Target, a transcriptional repressor from an Acholeplasmataceae bacterium: MLKMTKQRKRILNYLRNSATPVSAETIYLKEAEHLNLSTVYRALDAFFAHNLVTKFQLKNTTYYLLKTKPHKHYLICEECGNMTEIGCFINDDIKVTAEKHDFLIKYHDLTIYGLCKNCQRD

Starting minibinder: SALAELMYLLAVPDSPEEVRRVGERIIRALEEQAGDSEAGRKMVARIRELLDRIDASSTQGYNDLWNFLLNGDDGLFSDADFDMINDIANEAQ

Computed backbone of the complex, before any changes:
């Protein structure tokens, strides 16, 4: 069961208004007058367990974003951390392949890691 | 849960028919579990009003329902009323 405390409501509202994926520390620093860091981590874990957020790693930091419909995916620069929003490009070929294997697709996650233009020349 | 599903659908204005469908599941759960109380009946009426304003061409209806479910912004409901309703909506199928 997802307990929606006032502090968890504040964190979820922050995620809804965020343009990019964020770390727990970023949420804490922005909302520090109202939250402590352990509260932020516990809320994000609860949101992930209830499929309200997704997450990915960059180096030693976990980044979270609100799941939406339509899907949003990101290109992540491993050098500078730049995050570029892209659409969902899952196509009919994947669906056909799943049917050939008698596989029912329920969901997917996609995060693409690499180097942005600026970091390729360094 | 129906609450988590509704919050997912409300994050971006996209699927008004799915929002209404999940909202009706929550309304049915409230009617079954809290329909005998004045607070429960008022909550159902308010959610129906908010669901009627859901429109794929406008973000306002989505924002209003989101804010009501999370922030409870009209003074008609106590924090305890919202805790009860969130619990009921969390358990709804």
């Amino acid at each position: 069961m997802l307990k929606m405390t006032k502090q968890r409501k504040r964190i979820l509202n922050y995620l809804r208004n965020s343009a990019t994926p964020v770390s727990a520390e970023t949420i804490y620093l922005k909302e520090a007058e109202h939250l402590n860091l352990s509260t932020v981590y516990r809320a994000l874990d609860a949101f992930f367990a209830h499929n309200l957020v997704t997450k990915f790693q960059l180096k030693n930091t976990t980044y979270y974003l609100l799941k939406t419909k339509p899907h949003k995916h990101y290109l992540i620069c491993e050098e500078c951390g730049n995050m570029t929003e892209i659409g969902c490009f899952i196509n009919d070929d994947i669906k056909v392949t799943a049917e050939k294997h008698d596989f029912l697709i329920k969901y997917h996650d996609l995060t693409i890691y690499g180097l942005c233009k600026n970091c390729q020349r360094d | 849960s129906a609450l988590a599903e509704l919050m997912y659908l409300l994050a971006v204005p996209d699927s008004p028919e799915e929002v209404r469908r999940v909202g009706e599941r929550i309304i049915r759960a409230l009617e079954e579990q809290a329909g005998d109380s004045e607070a429960g009946r008022k909550m159902v009426a308010r959610i129906r009003e908010l669901l009627d304003r859901i429109d794929a061409s406008s973000t306002q209806g989505y924002n209003d329902l989101w804010n009501f479910l999370l922030n409870g912004d009209d003074g008609l409901f106590s924090d305890a009323d919202f805790d009860m309703i969130n619990d009921i909506a969390n358990e709804a199928q």

The site spans the target's N-terminal loop, a helical face bearing K9, L12, N13 and R16, and a patch formed by L52 and residues 66–70. Binder helices 1, 4 and 5 make most of the starting contacts. All structures, and all verdicts on whether a mutation helps or hurts binding, come from computation rather than measurement. Each design is made from and compared with the best so far, called the reference.

Design 1 combines V12Y and N90M. V12, in helix 1, packs against target T68; N90, in helix 5, rests on target M1 and L2 and hydrogen-bonds to the L2 backbone. The design ranks lower. No reliable pose emerges, but tyrosine may be too bulky, and methionine lacks asparagine's hydrogen-bonding amide.

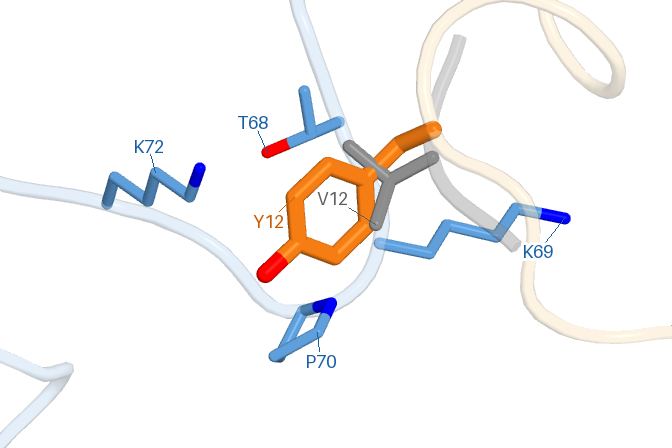
V12Y near target T68, K69, P70 and K72, with the old side chain gray, the new one orange and target residues blue. Dashes in these pictures mark polar contacts in a single prediction; the discussion ignores those that don't recur across predictions.

Design 2 pairs N90D with L70F in helix 4, where leucine lies against target K9 and L12 and bonds to K9 through its backbone. It is expected to be a much weaker binder. Its placement is uncertain; ring crowding or the loss of asparagine's hydrogen-bond donor could be responsible.

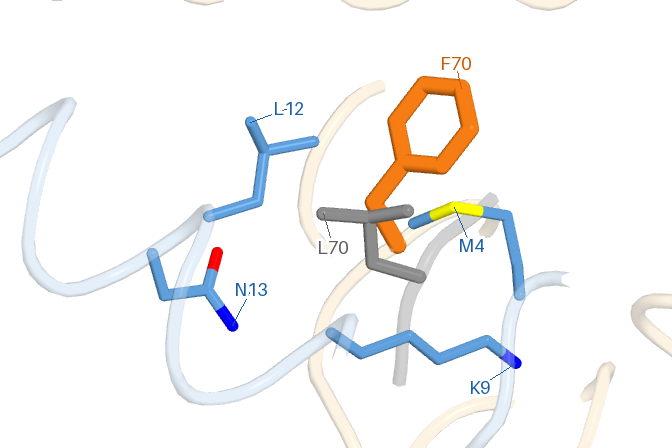
L70F with target M4, K9, L12 and N13.

Design 3 carries L3F, Y8L and L70R. In helix 1, L3 grazes target M4, while Y8 covers target K67–K69 and bonds to the T68 backbone. The set is predicted to be strongly deleterious, and the pose is unresolved. Leucine lacks tyrosine's hydroxyl, and arginine may be repelled by target K9.

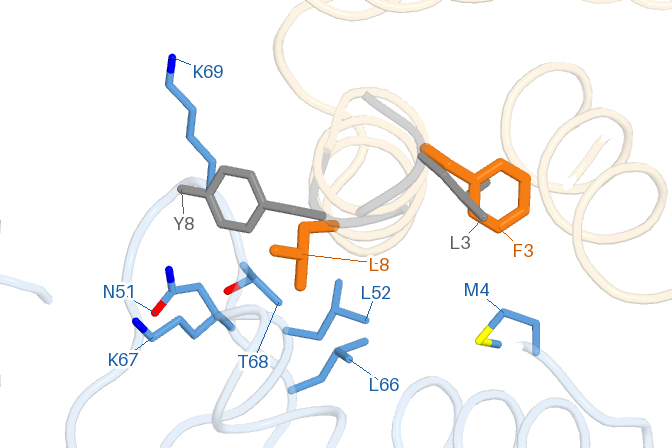
Y8L and L3F with target M4, L52 and L66–K69.

Design 4 introduces S58D and D79E. Loop residue S58 has no stable target contact, and D79 in helix 5 forms a salt bridge with target K6. This design ranks higher and becomes the reference. E79 keeps the bridge, and D58 stays out of contact. Binder S1 now packs on target M1 and hydrogen-bonds to the L2 backbone, while binder A4 leaves target L52 and binder Y8 leaves target T68. Glutamate's longer reach may permit this adjustment, though neither mutation is tested alone.

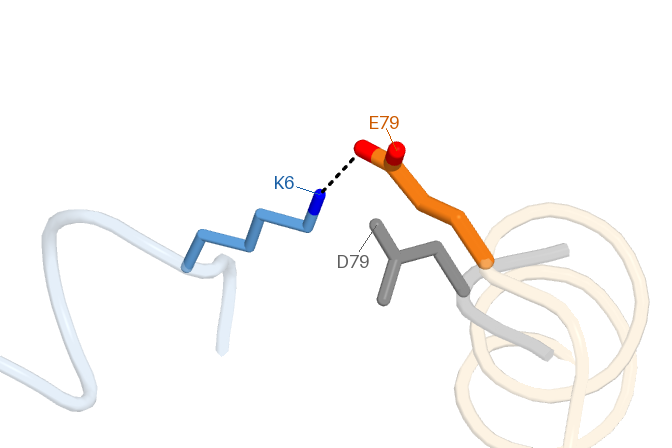
D79E beside target K6.

Design 5 makes A4V and L69F. A4, in helix 1, now sits against target L2 and M4, and the backbone of L69, in helix 4, bonds to target K9. A weaker binder is expected. V4 trades target M4 for L52, F69 only brushes K9, and binder S1 loses its hydrogen bonds. The added bulk may displace the binder's N-terminus.

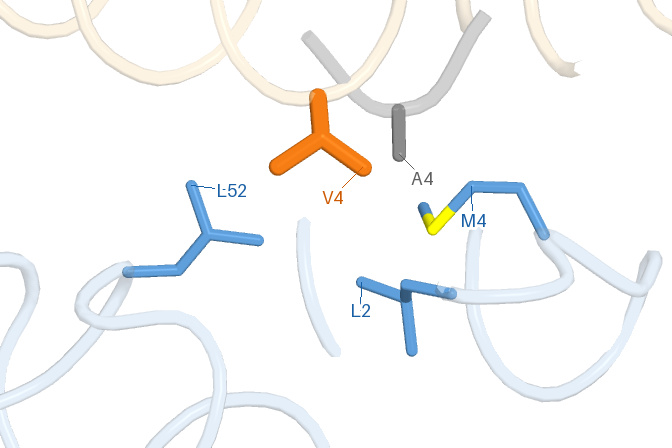
A4V among target L2, M4 and L52.

Design 6 tests L3W and A11S. L3 packs on target M4; A11, in helix 1, meets target R16 through packing and a backbone hydrogen bond. It ranks far lower. The pose shifts: W3 reaches target L2 and M4, S11 bonds to the target K67 backbone, and binder S1 loses its hold. The new contacts apparently do not repay the displacement.

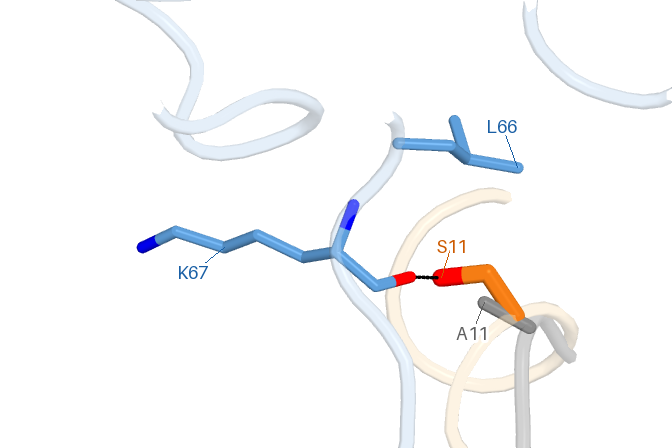
A11S near target L66 and K67.

In design 7, A4R replaces the alanine against target L2 and M4, and E18Q changes a helix 2 residue salt-bridged to target K69. The pair is predicted to be strongly deleterious. R4 lies on target H50 instead, Q18 loses the bridge, and binder S1, Y8 and A11 each lose a hydrogen bond. Both mutations make the binder more positive, which probably suits this basic site poorly.

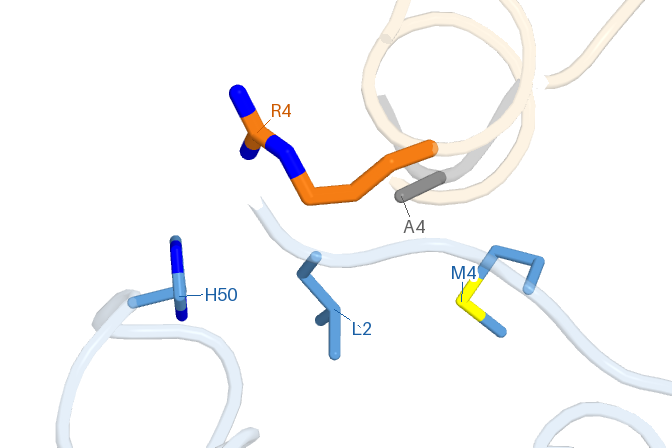
A4R with target L2, M4 and H50.

Design 8 combines S1T, E18A and N90I. S1 holds target M1 and L2, E18 pairs with target K69, and N90 now packs on target K3 and M4 and bonds to the M4 backbone. Predicted binding is much weaker. T1 loses the backbone-to-backbone bond, A18 the salt bridge and I90 the hydrogen bond, while binder L10 and A11 no longer bond to target R16. The retained packing seems unable to replace these polar links.

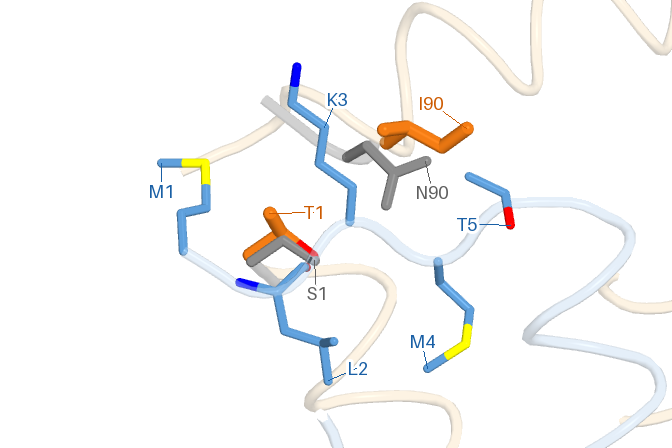
S1T and N90I along target M1–T5.

Design 9 brings A11V, L69N and E91K. A11 contacts target R16, L69 bonds to target K9, and E91 in helix 5 forms a salt bridge with target K3. It ranks much lower, with no dependable pose. Placing lysine opposite K3 is one plausible cause.

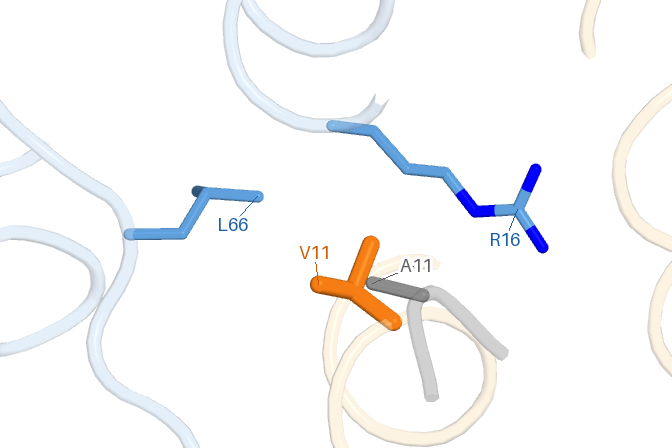
A11V near target R16 and L66.

Design 10 makes D14E, L76V and E91D. Of the two loop residues, D14 skims target K69 and L76 has no lasting target contact; E91 pairs with target K3. The combination is predicted to be beneficial and is the new reference. D91 keeps the bridge, and the contacts at 14 and 76 are unchanged. Binder M7 gains packing on target M4, although binder A11 loses its bond to target R16 and binder E79 its bridge to target K6. The shorter aspartate may seat the target's N-terminus more snugly, but its contribution is not isolated.

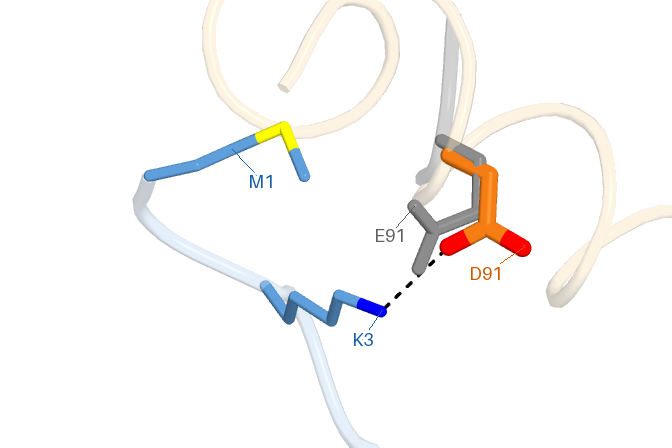
E91D with target M1 and K3.

Design 11 changes only V12A, at the valine resting on target T68. It is expected to be a weaker binder. A12 still touches T68, and binder Y8 and E14 gain packing nearby, but binder S1 releases target M1 and L2. A smaller side chain may let helix 1 tilt at the expense of its N-terminal contacts.

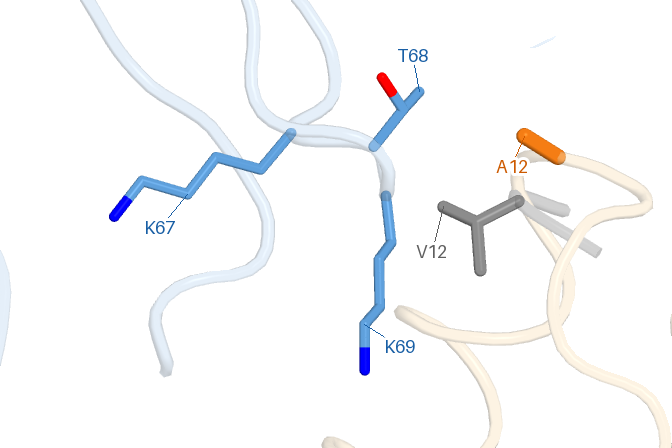
V12A facing target K67, T68 and K69.

Design 12 joins L10A and N90W. The backbone of L10, in helix 1, bonds to target R16, and N90 lies against target K3 and M4. The result ranks far lower, and no convincing pose is found. Tryptophan may not fit, or alanine may weaken the binder's own packing.

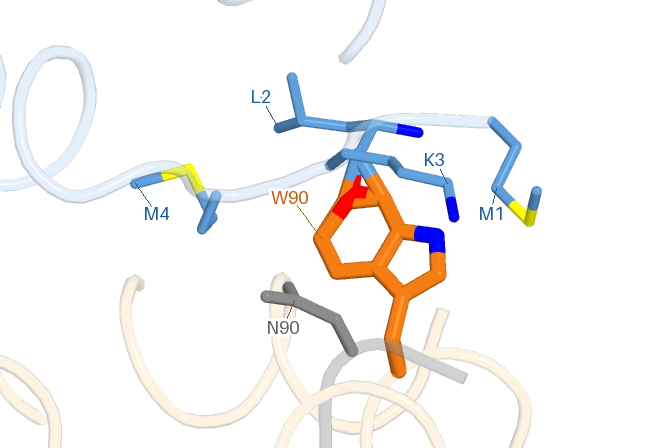
N90W beside target M1–M4.

Design 13 tries A4P and E14R. A4 touches target L2 and M4, while E14 has only slight contact with target K69. Together they are predicted to be roughly neutral, and the reference stays. P4 keeps both contacts, R14 has no steady partner, and binder S1 and L10 each lose a backbone hydrogen bond. Proline is compact and often tolerated in a helix's first turn, which may explain its fit.

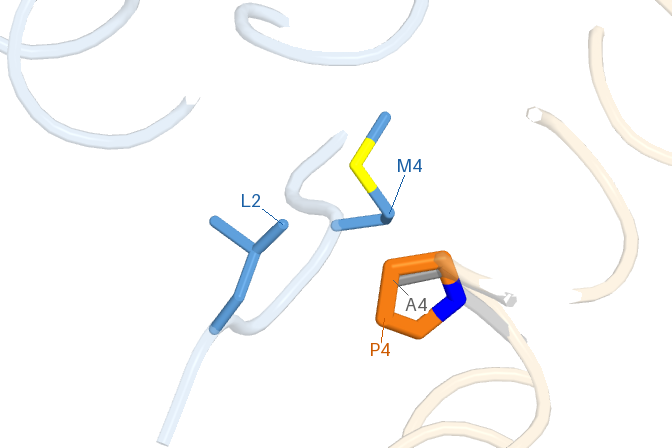
A4P against target L2 and M4.

Design 14 is the single mutation V12I, again at the valine on target T68. It ranks higher and takes over as the reference. I12 only lightly touches target K67 and T68, and binder L10 loses its bond to target R16. The contacts do not explain the gain, though isoleucine may be a better spacer for helix 1.

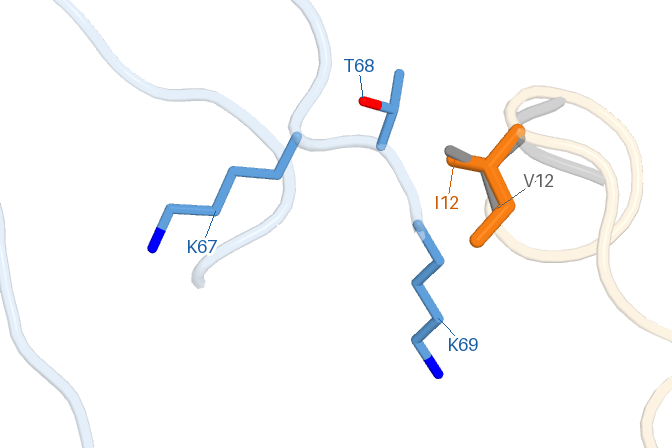
V12I facing target K67, T68 and K69.

Design 15 carries S1Y, L3T and N90E. S1 bonds to the target L2 backbone, L3 packs on target M4, and N90 contacts target K3 and M4. A much weaker binder is expected. Y1 keeps only packing on target M1, T3 grazes target M4 and K9, and E90 retains its hydrogen bond but stops packing on M4, as does binder M7. Binder E79 and D87 gain salt bridges, while binder N86 and D91 lose their polar links. Looser packing around target M4 and the lost bonds probably outweigh the gains.

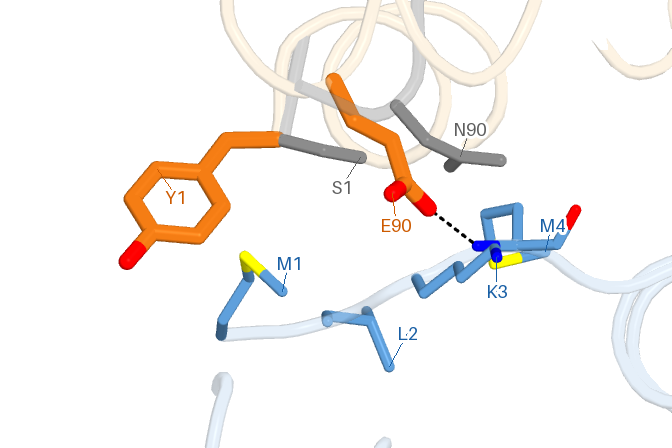
N90E and S1Y along target M1–M4.

Design 16 combines A4Y, N86I and N90I. A4 packs on target L2 and M4; N86 in helix 5 bonds to target K9, and N90 to the target M4 backbone. The set is predicted to be strongly deleterious, leaving no trustworthy pose. It removes two hydrogen-bonding amides and puts a large ring in what seems a tight space.

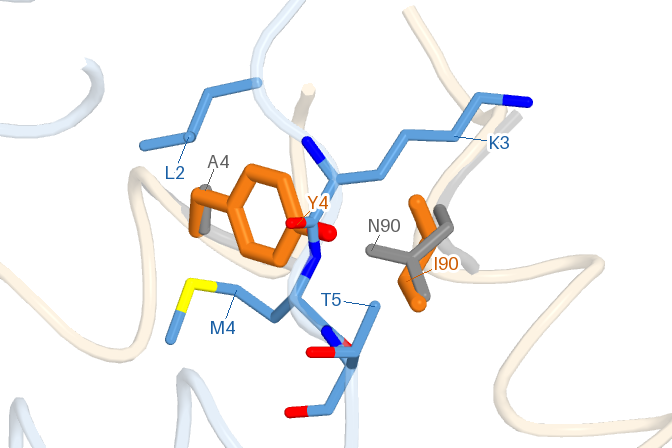
A4Y and N90I with target L2–T5.

The best overall is design 14, which carries S58D, D79E, D14E, L76V, E91D and V12I. It ranks far above the start and has a confidently predicted interface.

Final sequence: SALAELMYLLAIPESPEEVRRVGERIIRALEEQAGDSEAGRKMVARIRELLDRIDASDTQGYNDLWNFLLNGDDGVFSEADFDMINDIANDAQ

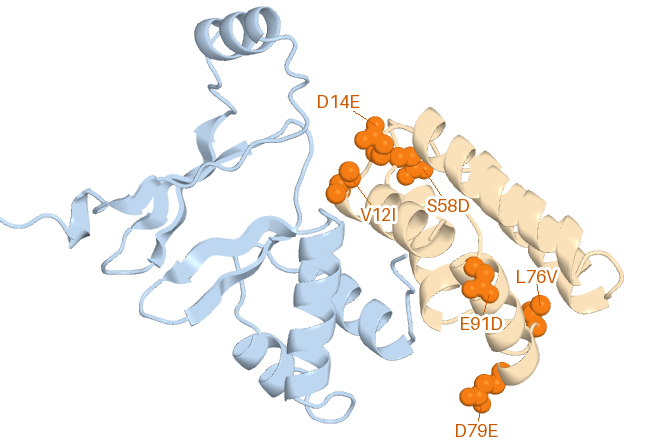
The final complex, with the target pale blue, the binder pale orange and side chains that differ from the start as orange spheres.

The predictions favor a binder that grips the target's N-terminal loop. Binder S1 and N90 bond to the backbone of target L2 and M4, while binder L3, M7 and a compact residue at 4 pack around M4. On the target helix, binder W66 covers L12, N13 and R16, with A11 and L70 adding packing. Binder N63 bonds to target R16, and N86 and the L69 backbone bond to target K9. Binder Y8 packs on target L52 and bonds to the K67 backbone, and isoleucine at 12 is preferred to valine or alanine. Acidic residues at binder 91 and 14 pair with target K3 and K69, though 14 appears tolerant.

The predictions disfavor shrinking binder position 12, bulky residues at 4, replacing S1 or N90, and removing the charge at 18 or reversing it at 91. Only the preference at 12 rests on single mutations; the rest is inferred from combined changes and modelled contacts.